The target was a BetI family transcriptional regulator from Actinoplanes: MTTSPTPPRRRDAARTRQLLLDVARRRFATAGYAETTVRHIADEAGVNVALISRYFVNKEGLFEAALKAGFAELRATAGDVTPGEVPETIAHQVIGQSTGAGPSNSLLLILRSSGDERADQIRLRFLHLFAEKLAKAALLQGGDPDILRAQILLSTAIGLTLMRAAHLEPLASASAEDLIAPIREIVEVLIKKNHS

The starting antibody Fv, with heavy (HC) and light (LC) chains each numbered sequentially: VH: QVELVQSGAEVKKPGESLKISCKGSGYTFTDHYIGWVRQAPGKGLEWMGIIYPDDSDTSYSPSFQGQVTISADKSISTAYLQWSSLKASDTAMYYCARGLSISDPWNFDYWGQGTLVTVSS VL: DIALTQPASVSGSPGQSITISCTGTSSDVGRYNSFSWYQQHPGKAPKLMIYEVNKRPSGVSNRFSGSKSGNTASLTISGLQAEDEADYYCSSSDFPKRRNVFGGGTKLTVL

All structures and effects on binding were computed rather than measured.

## Trial 1

The short version for HC S103L: likely much worse binding than the start. This CDR-H3 serine had hydrogen-bonded to target Glu64 and rested against Arg125 and Phe126. The variant could not be placed reliably, perhaps because leucine added bulk and lacked the hydroxyl.

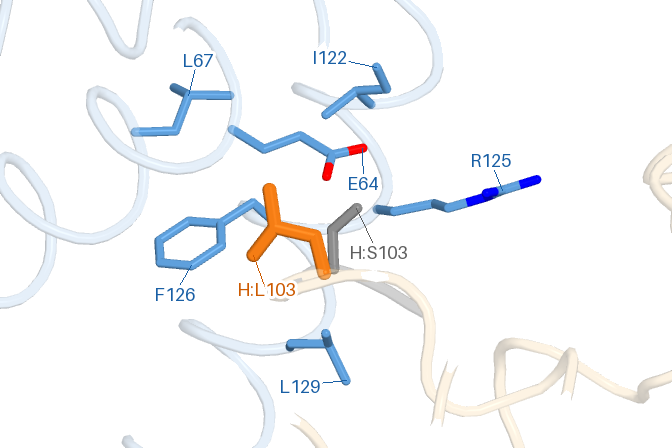
HC S103L (old side chain gray, new orange) with target Glu64, Arg125 and Phe126 (blue). These views use one predicted model apiece and draw its polar contacts as dashes; a bond that most other predictions lack is treated as absent in the text.

## Trial 2

With HC S101H, the binder was predicted to hold the target far less firmly. This CDR-H3 serine had also hydrogen-bonded to target Glu64. No dependable complex emerged, and the ring may have been too large for the site.

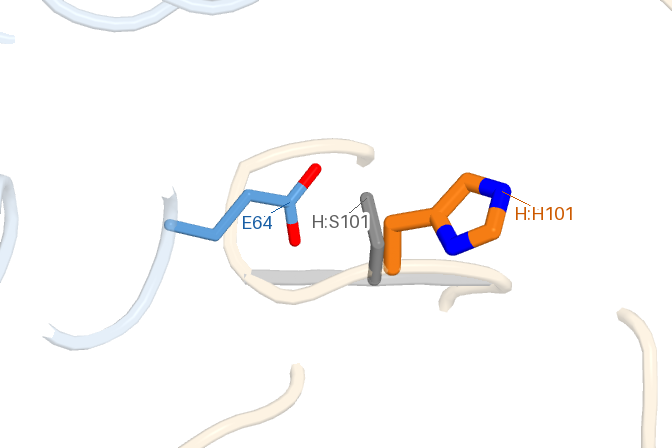
HC S101H, overlaid on the earlier pose, with target Glu64.

## Trial 3

As for HC D55W + I102M + S103F, predicted binding suffered badly, leaving the pose uncertain. Tryptophan could not keep the CDR-H2 aspartate's salt bridges to target Arg75 and Lys133, while the CDR-H3 changes replaced residues lying against target Glu64 and Phe126. No single change could be blamed.

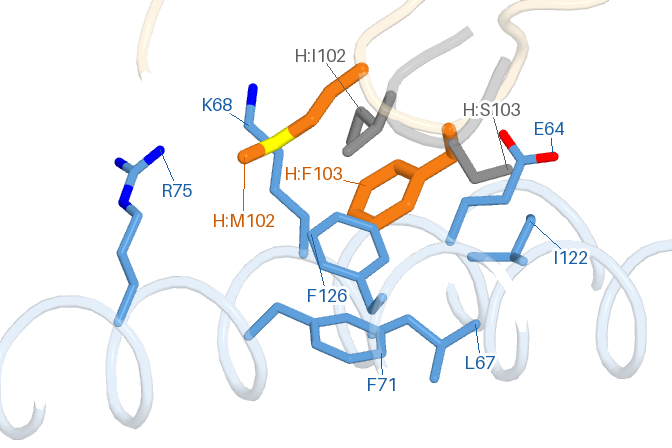
HC I102M + S103F with target Glu64, Lys68 and Phe126.

## Trial 4

HC S101R likely disfavored complex formation strongly. Arginine might have seemed a natural partner for target Glu64, but it gave no convincing pose. As with histidine, size probably mattered where serine had made a close hydrogen bond.

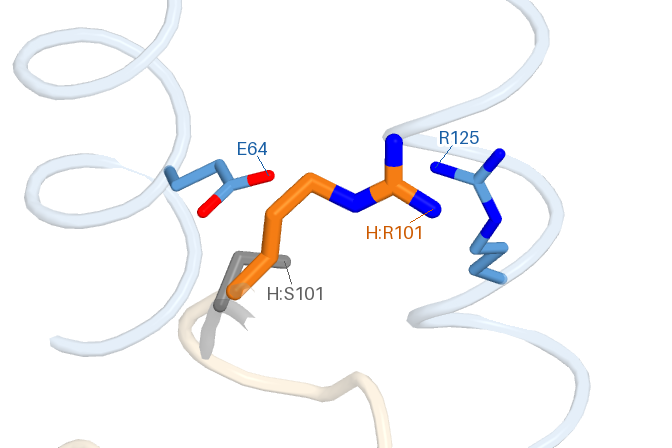
HC S101R, overlaid on the earlier pose, with target Glu64 and Arg125.

## Trial 5

Summary for HC T30D + HC D31Y + LC E52Q: a predicted setback. In CDR-H1, the HC Thr30 backbone had hydrogen-bonded to target Lys68, and HC Asp31 had paired with target Arg17 and Lys68. In CDR-L2, LC Glu52 had paired with target Arg125. Removing those acids may have outweighed adding one, though the new geometry was unresolved.

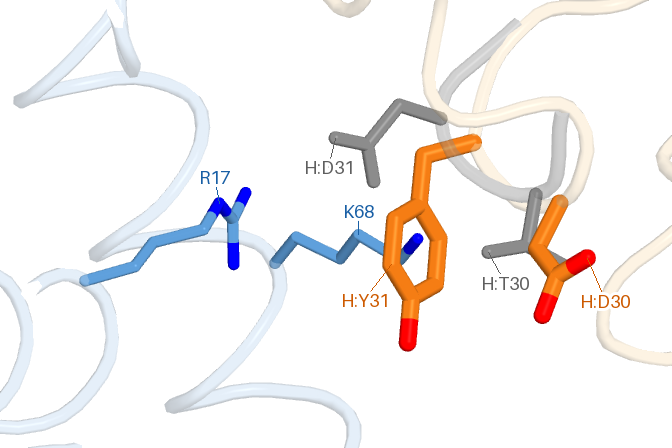
HC T30D + D31Y, overlaid on the earlier pose, with target Arg17 and Lys68.

## Trial 6

In short, HC Y52F likely made binding much worse. The CDR-H2 tyrosine had leaned on target Lys68, and without its hydroxyl the binder had no reliable placement. This basic patch may have preferred a polar oxygen to a bare ring.

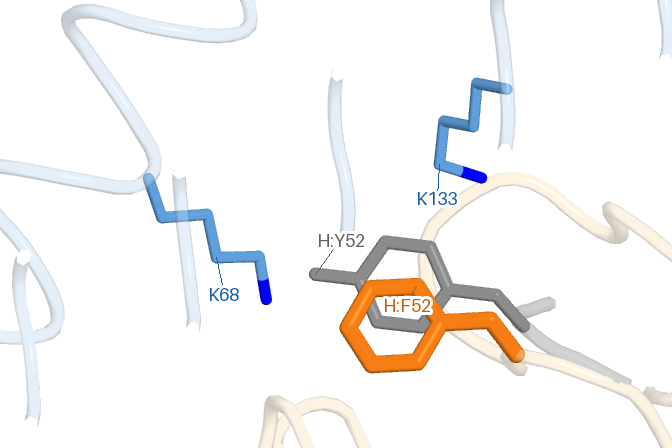
HC Y52F with target Lys68 and Lys133.

## Trial 7

With HC I102P, the modelled binder held the target more firmly and became the running best. Proline kept isoleucine's contacts with target Glu64, Lys68 and Phe126, but not Ala65. HC Ser103 gained a backbone hydrogen bond to target Glu64, and HC Pro105 settled against target Leu129. Proline's restricted backbone may have steadied CDR-H3 in a useful shape.

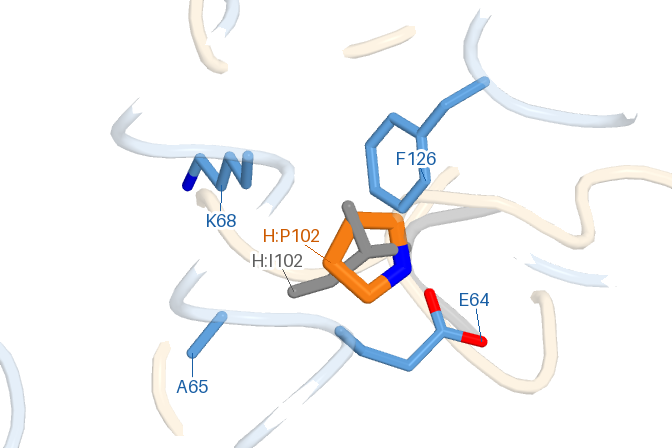
HC I102P with target Glu64, Ala65, Lys68 and Phe126.

## Trial 8

In the case of HC Y33W + S59R + S103L, computed binding suffered heavily, with no trustworthy pose. HC Tyr33 (CDR-H1) had only grazed target Leu129 and Lys133, as had HC Ser59 (CDR-H2) target Lys136. The leucine, already harmful alone, again removed a hydroxyl bonded to target Glu64 and may have been enough.

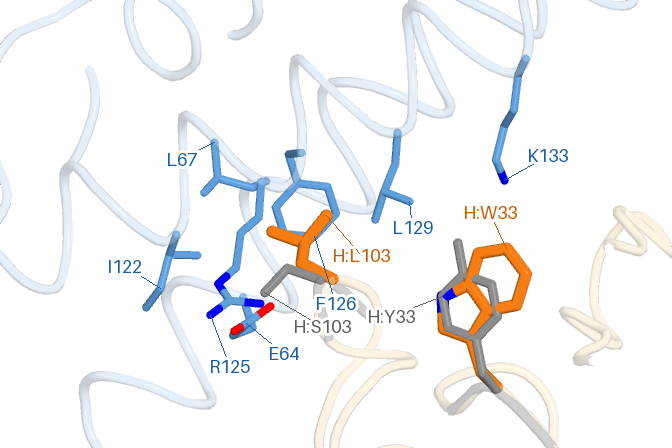
HC Y33W + S103L, overlaid on the earlier pose, with target Glu64, Phe126 and Leu129.

## Trial 9

HC D54E likely disfavored complex formation by a wide margin. Either acid at this CDR-H2 position merely brushed target Lys68. Elsewhere, LC Glu52 lost a salt bridge to target Arg118, but the local contacts did not explain so large a drop.

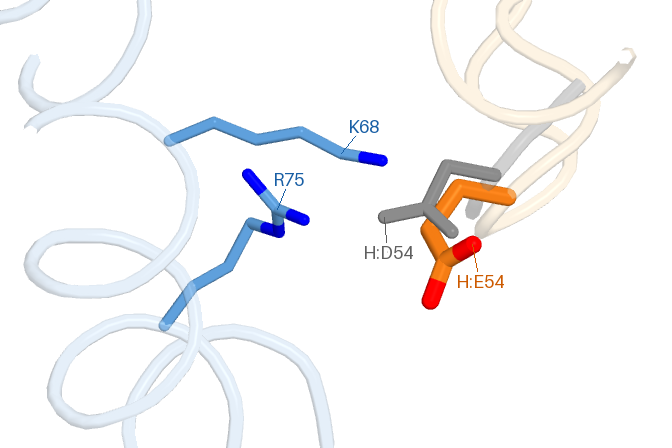
HC D54E with target Lys68 and Arg75.

## Trial 10

Summary for HC S101T: a large predicted setback. Threonine added only a methyl group and kept both the hydrogen bond and the packing with target Glu64, so the contacts offered no explanation.

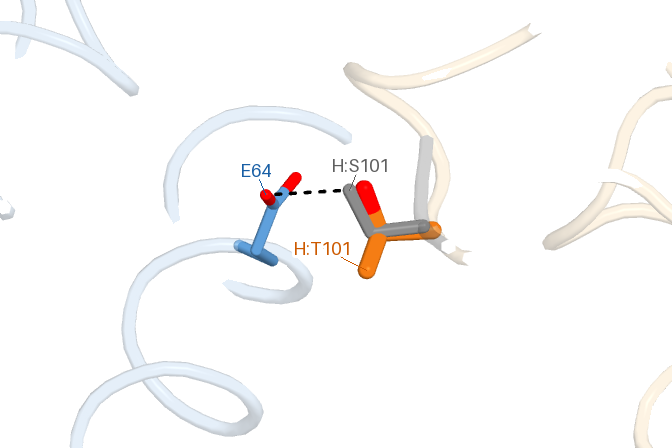
HC S101T with target Glu64.

## Trial 11

The short version for LC E52D: likely better binding, and a new running best. Glutamate had formed salt bridges with target Arg118 and Arg125, whereas the shorter aspartate made no consistent contact. The benefit may have been indirect, since HC Trp106 now met target Arg125 and LC Arg98 met target Leu129.

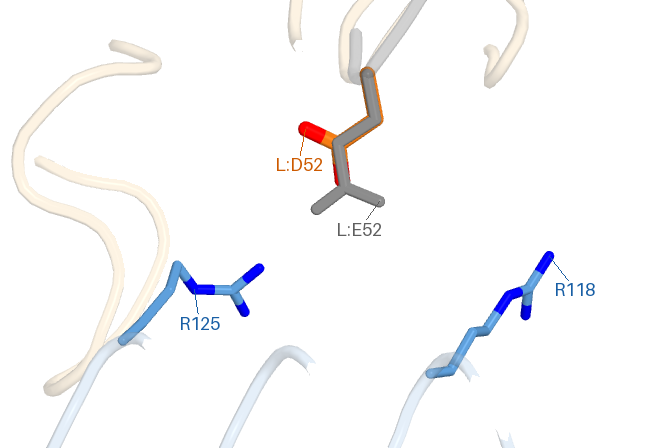
LC E52D with target Arg118 and Arg125.

## Trial 12

With HC S101T applied to this running best, the binder was expected to hold the target far less firmly. The contacts with target Glu64 again survived, but HC Trp106 came away from target Arg125, suggesting a shift in CDR-H3.

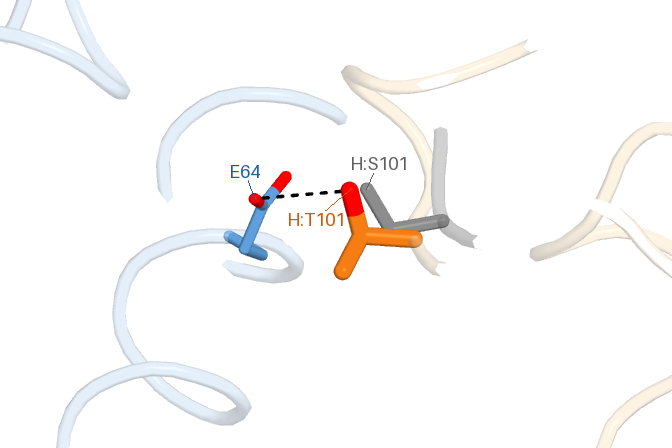
HC S101T beside target Glu64.

## Trial 13

On the matter of LC F95L, predicted binding suffered greatly. The CDR-L3 phenylalanine had lain against target His128, while leucine only skimmed His128 and Glu132. HC Trp106 also lost its contact with target Arg125. A flat ring probably suited the histidine better than a branched chain.

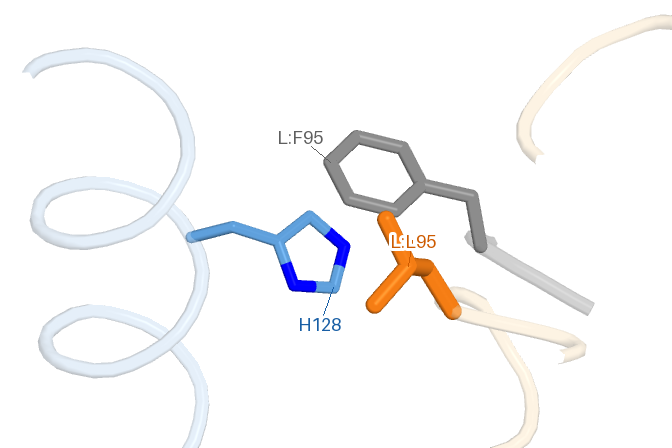
LC F95L with target His128.

## Trial 14

HC T30Q + D55K + S101E likely disfavored complex formation sharply. With no credible pose, the fate of HC Thr30's backbone bond to target Lys68 was unknown. Repulsion was a plausible cause: lysine replaced an acid paired with target Lys133, and glutamate replaced a serine bonded to target Glu64.

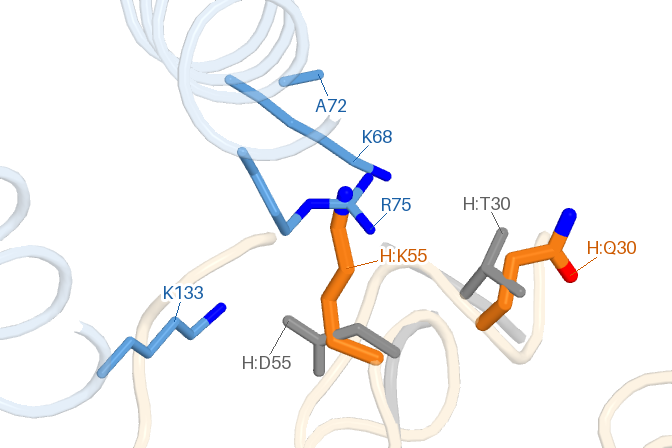
HC T30Q + D55K, overlaid on the earlier pose, with target Lys68, Arg75 and Lys133.

## Trial 15

Summary for HC Y52D + HC S101T + LC R98F: a large predicted improvement, and all three entered the running best. HC Tyr52 had made only glancing contact with target Lys68 and Lys133, whereas aspartate formed salt bridges to both. In CDR-L3, LC Phe98 gave up arginine's salt bridge to target Glu132 but still lay against Leu129 and Glu132, and also reached His128 and the nonpolar Pro145 and Ile147. HC Thr101 kept the hydrogen bond to target Glu64.

Elsewhere, HC Asp57 traded packing for a salt bridge with target Lys133, and LC Phe95 gained a backbone hydrogen bond to target His128. HC Thr30 and Asp31 lost their polar links to target Lys68. Since threonine alone had twice been harmful, better charge pairing and wider nonpolar contact probably drove the gain, though neither was tested separately.

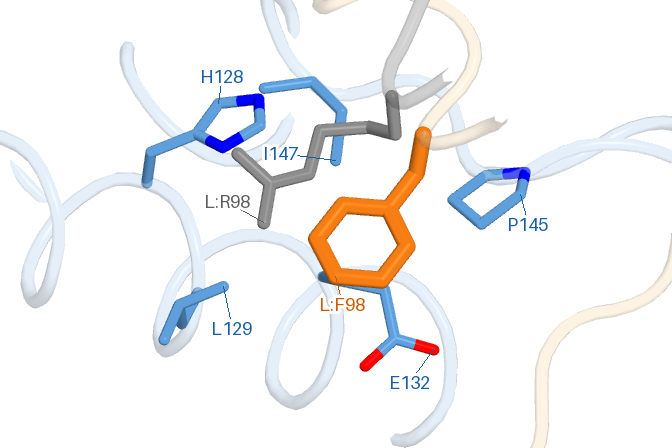
LC R98F with target His128, Leu129, Glu132, Pro145 and Ile147.

## Trial 16

In short, HC Y33F + D52S + D55N likely made binding much worse. Neutral side chains replaced the acids paired with target Lys68, Arg75 and Lys133, and the ring against target Leu129 lost its hydroxyl. The complex could not be modelled reliably. Lost charge was a likely cause, but it was not isolated.

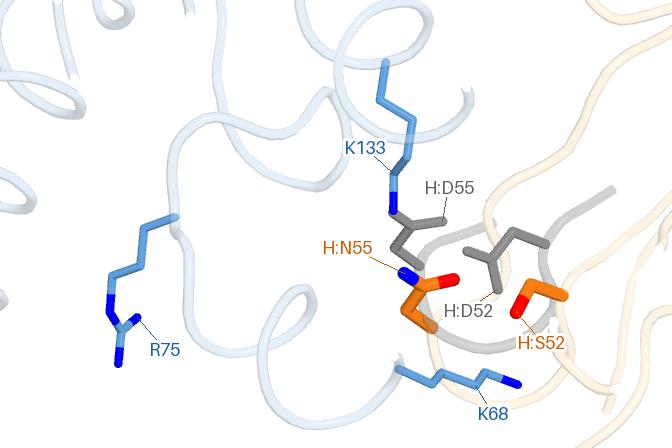
HC D52S + D55N with target Lys68, Arg75 and Lys133.

## What the predictions favored

The overall best came from trial 15 and carried HC Y52D + S101T + I102P and LC E52D + R98F. It was predicted to bind far better than the start.

Its sequence: VH: QVELVQSGAEVKKPGESLKISCKGSGYTFTDHYIGWVRQAPGKGLEWMGIIDPDDSDTSYSPSFQGQVTISADKSISTAYLQWSSLKASDTAMYYCARGLTPSDPWNFDYWGQGTLVTVSS VL: DIALTQPASVSGSPGQSITISCTGTSSDVGRYNSFSWYQQHPGKAPKLMIYDVNKRPSGVSNRFSGSKSGNTASLTISGLQAEDEADYYCSSSDFPKFRNVFGGGTKLTVL

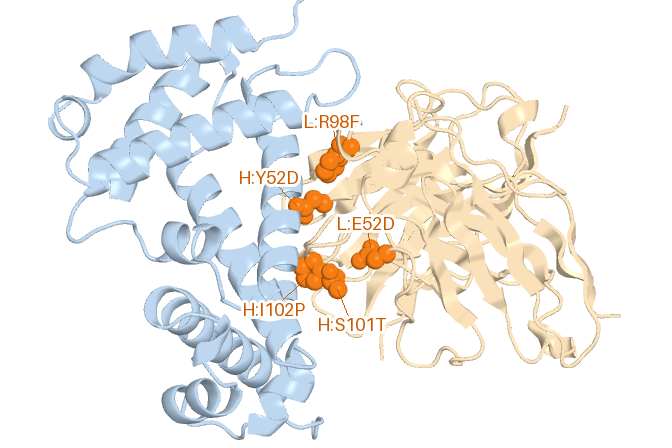
The final complex, with the target pale blue, the binder pale orange and side chains changed from the start as orange spheres.

The predictions favored an acidic CDR-H2, with HC Asp52, Asp55 and Asp57 facing the target's basic Lys68, Arg75, Lys133 and Lys136. In the final model, HC Asp31 also paired with target Arg17, and LC Asp52 now reached target Arg125.

Around target Glu64 and Phe126, they favored small hydroxyl side chains at HC 101 and 103, flanking a proline at HC 102. Serine beat threonine at HC 101 in direct comparisons, although the best design contained threonine. Aromatic rings at LC 95 and 98 suited target His128 and the neighboring surface of Leu129, Pro145 and Ile147.

The predictions argued against bulky residues at HC 101 or 103, and against combinations that removed or reversed the charges facing the target's basic residues. Even conservative changes called for care, since HC Y52F, HC D54E and LC F95L each cost much predicted binding.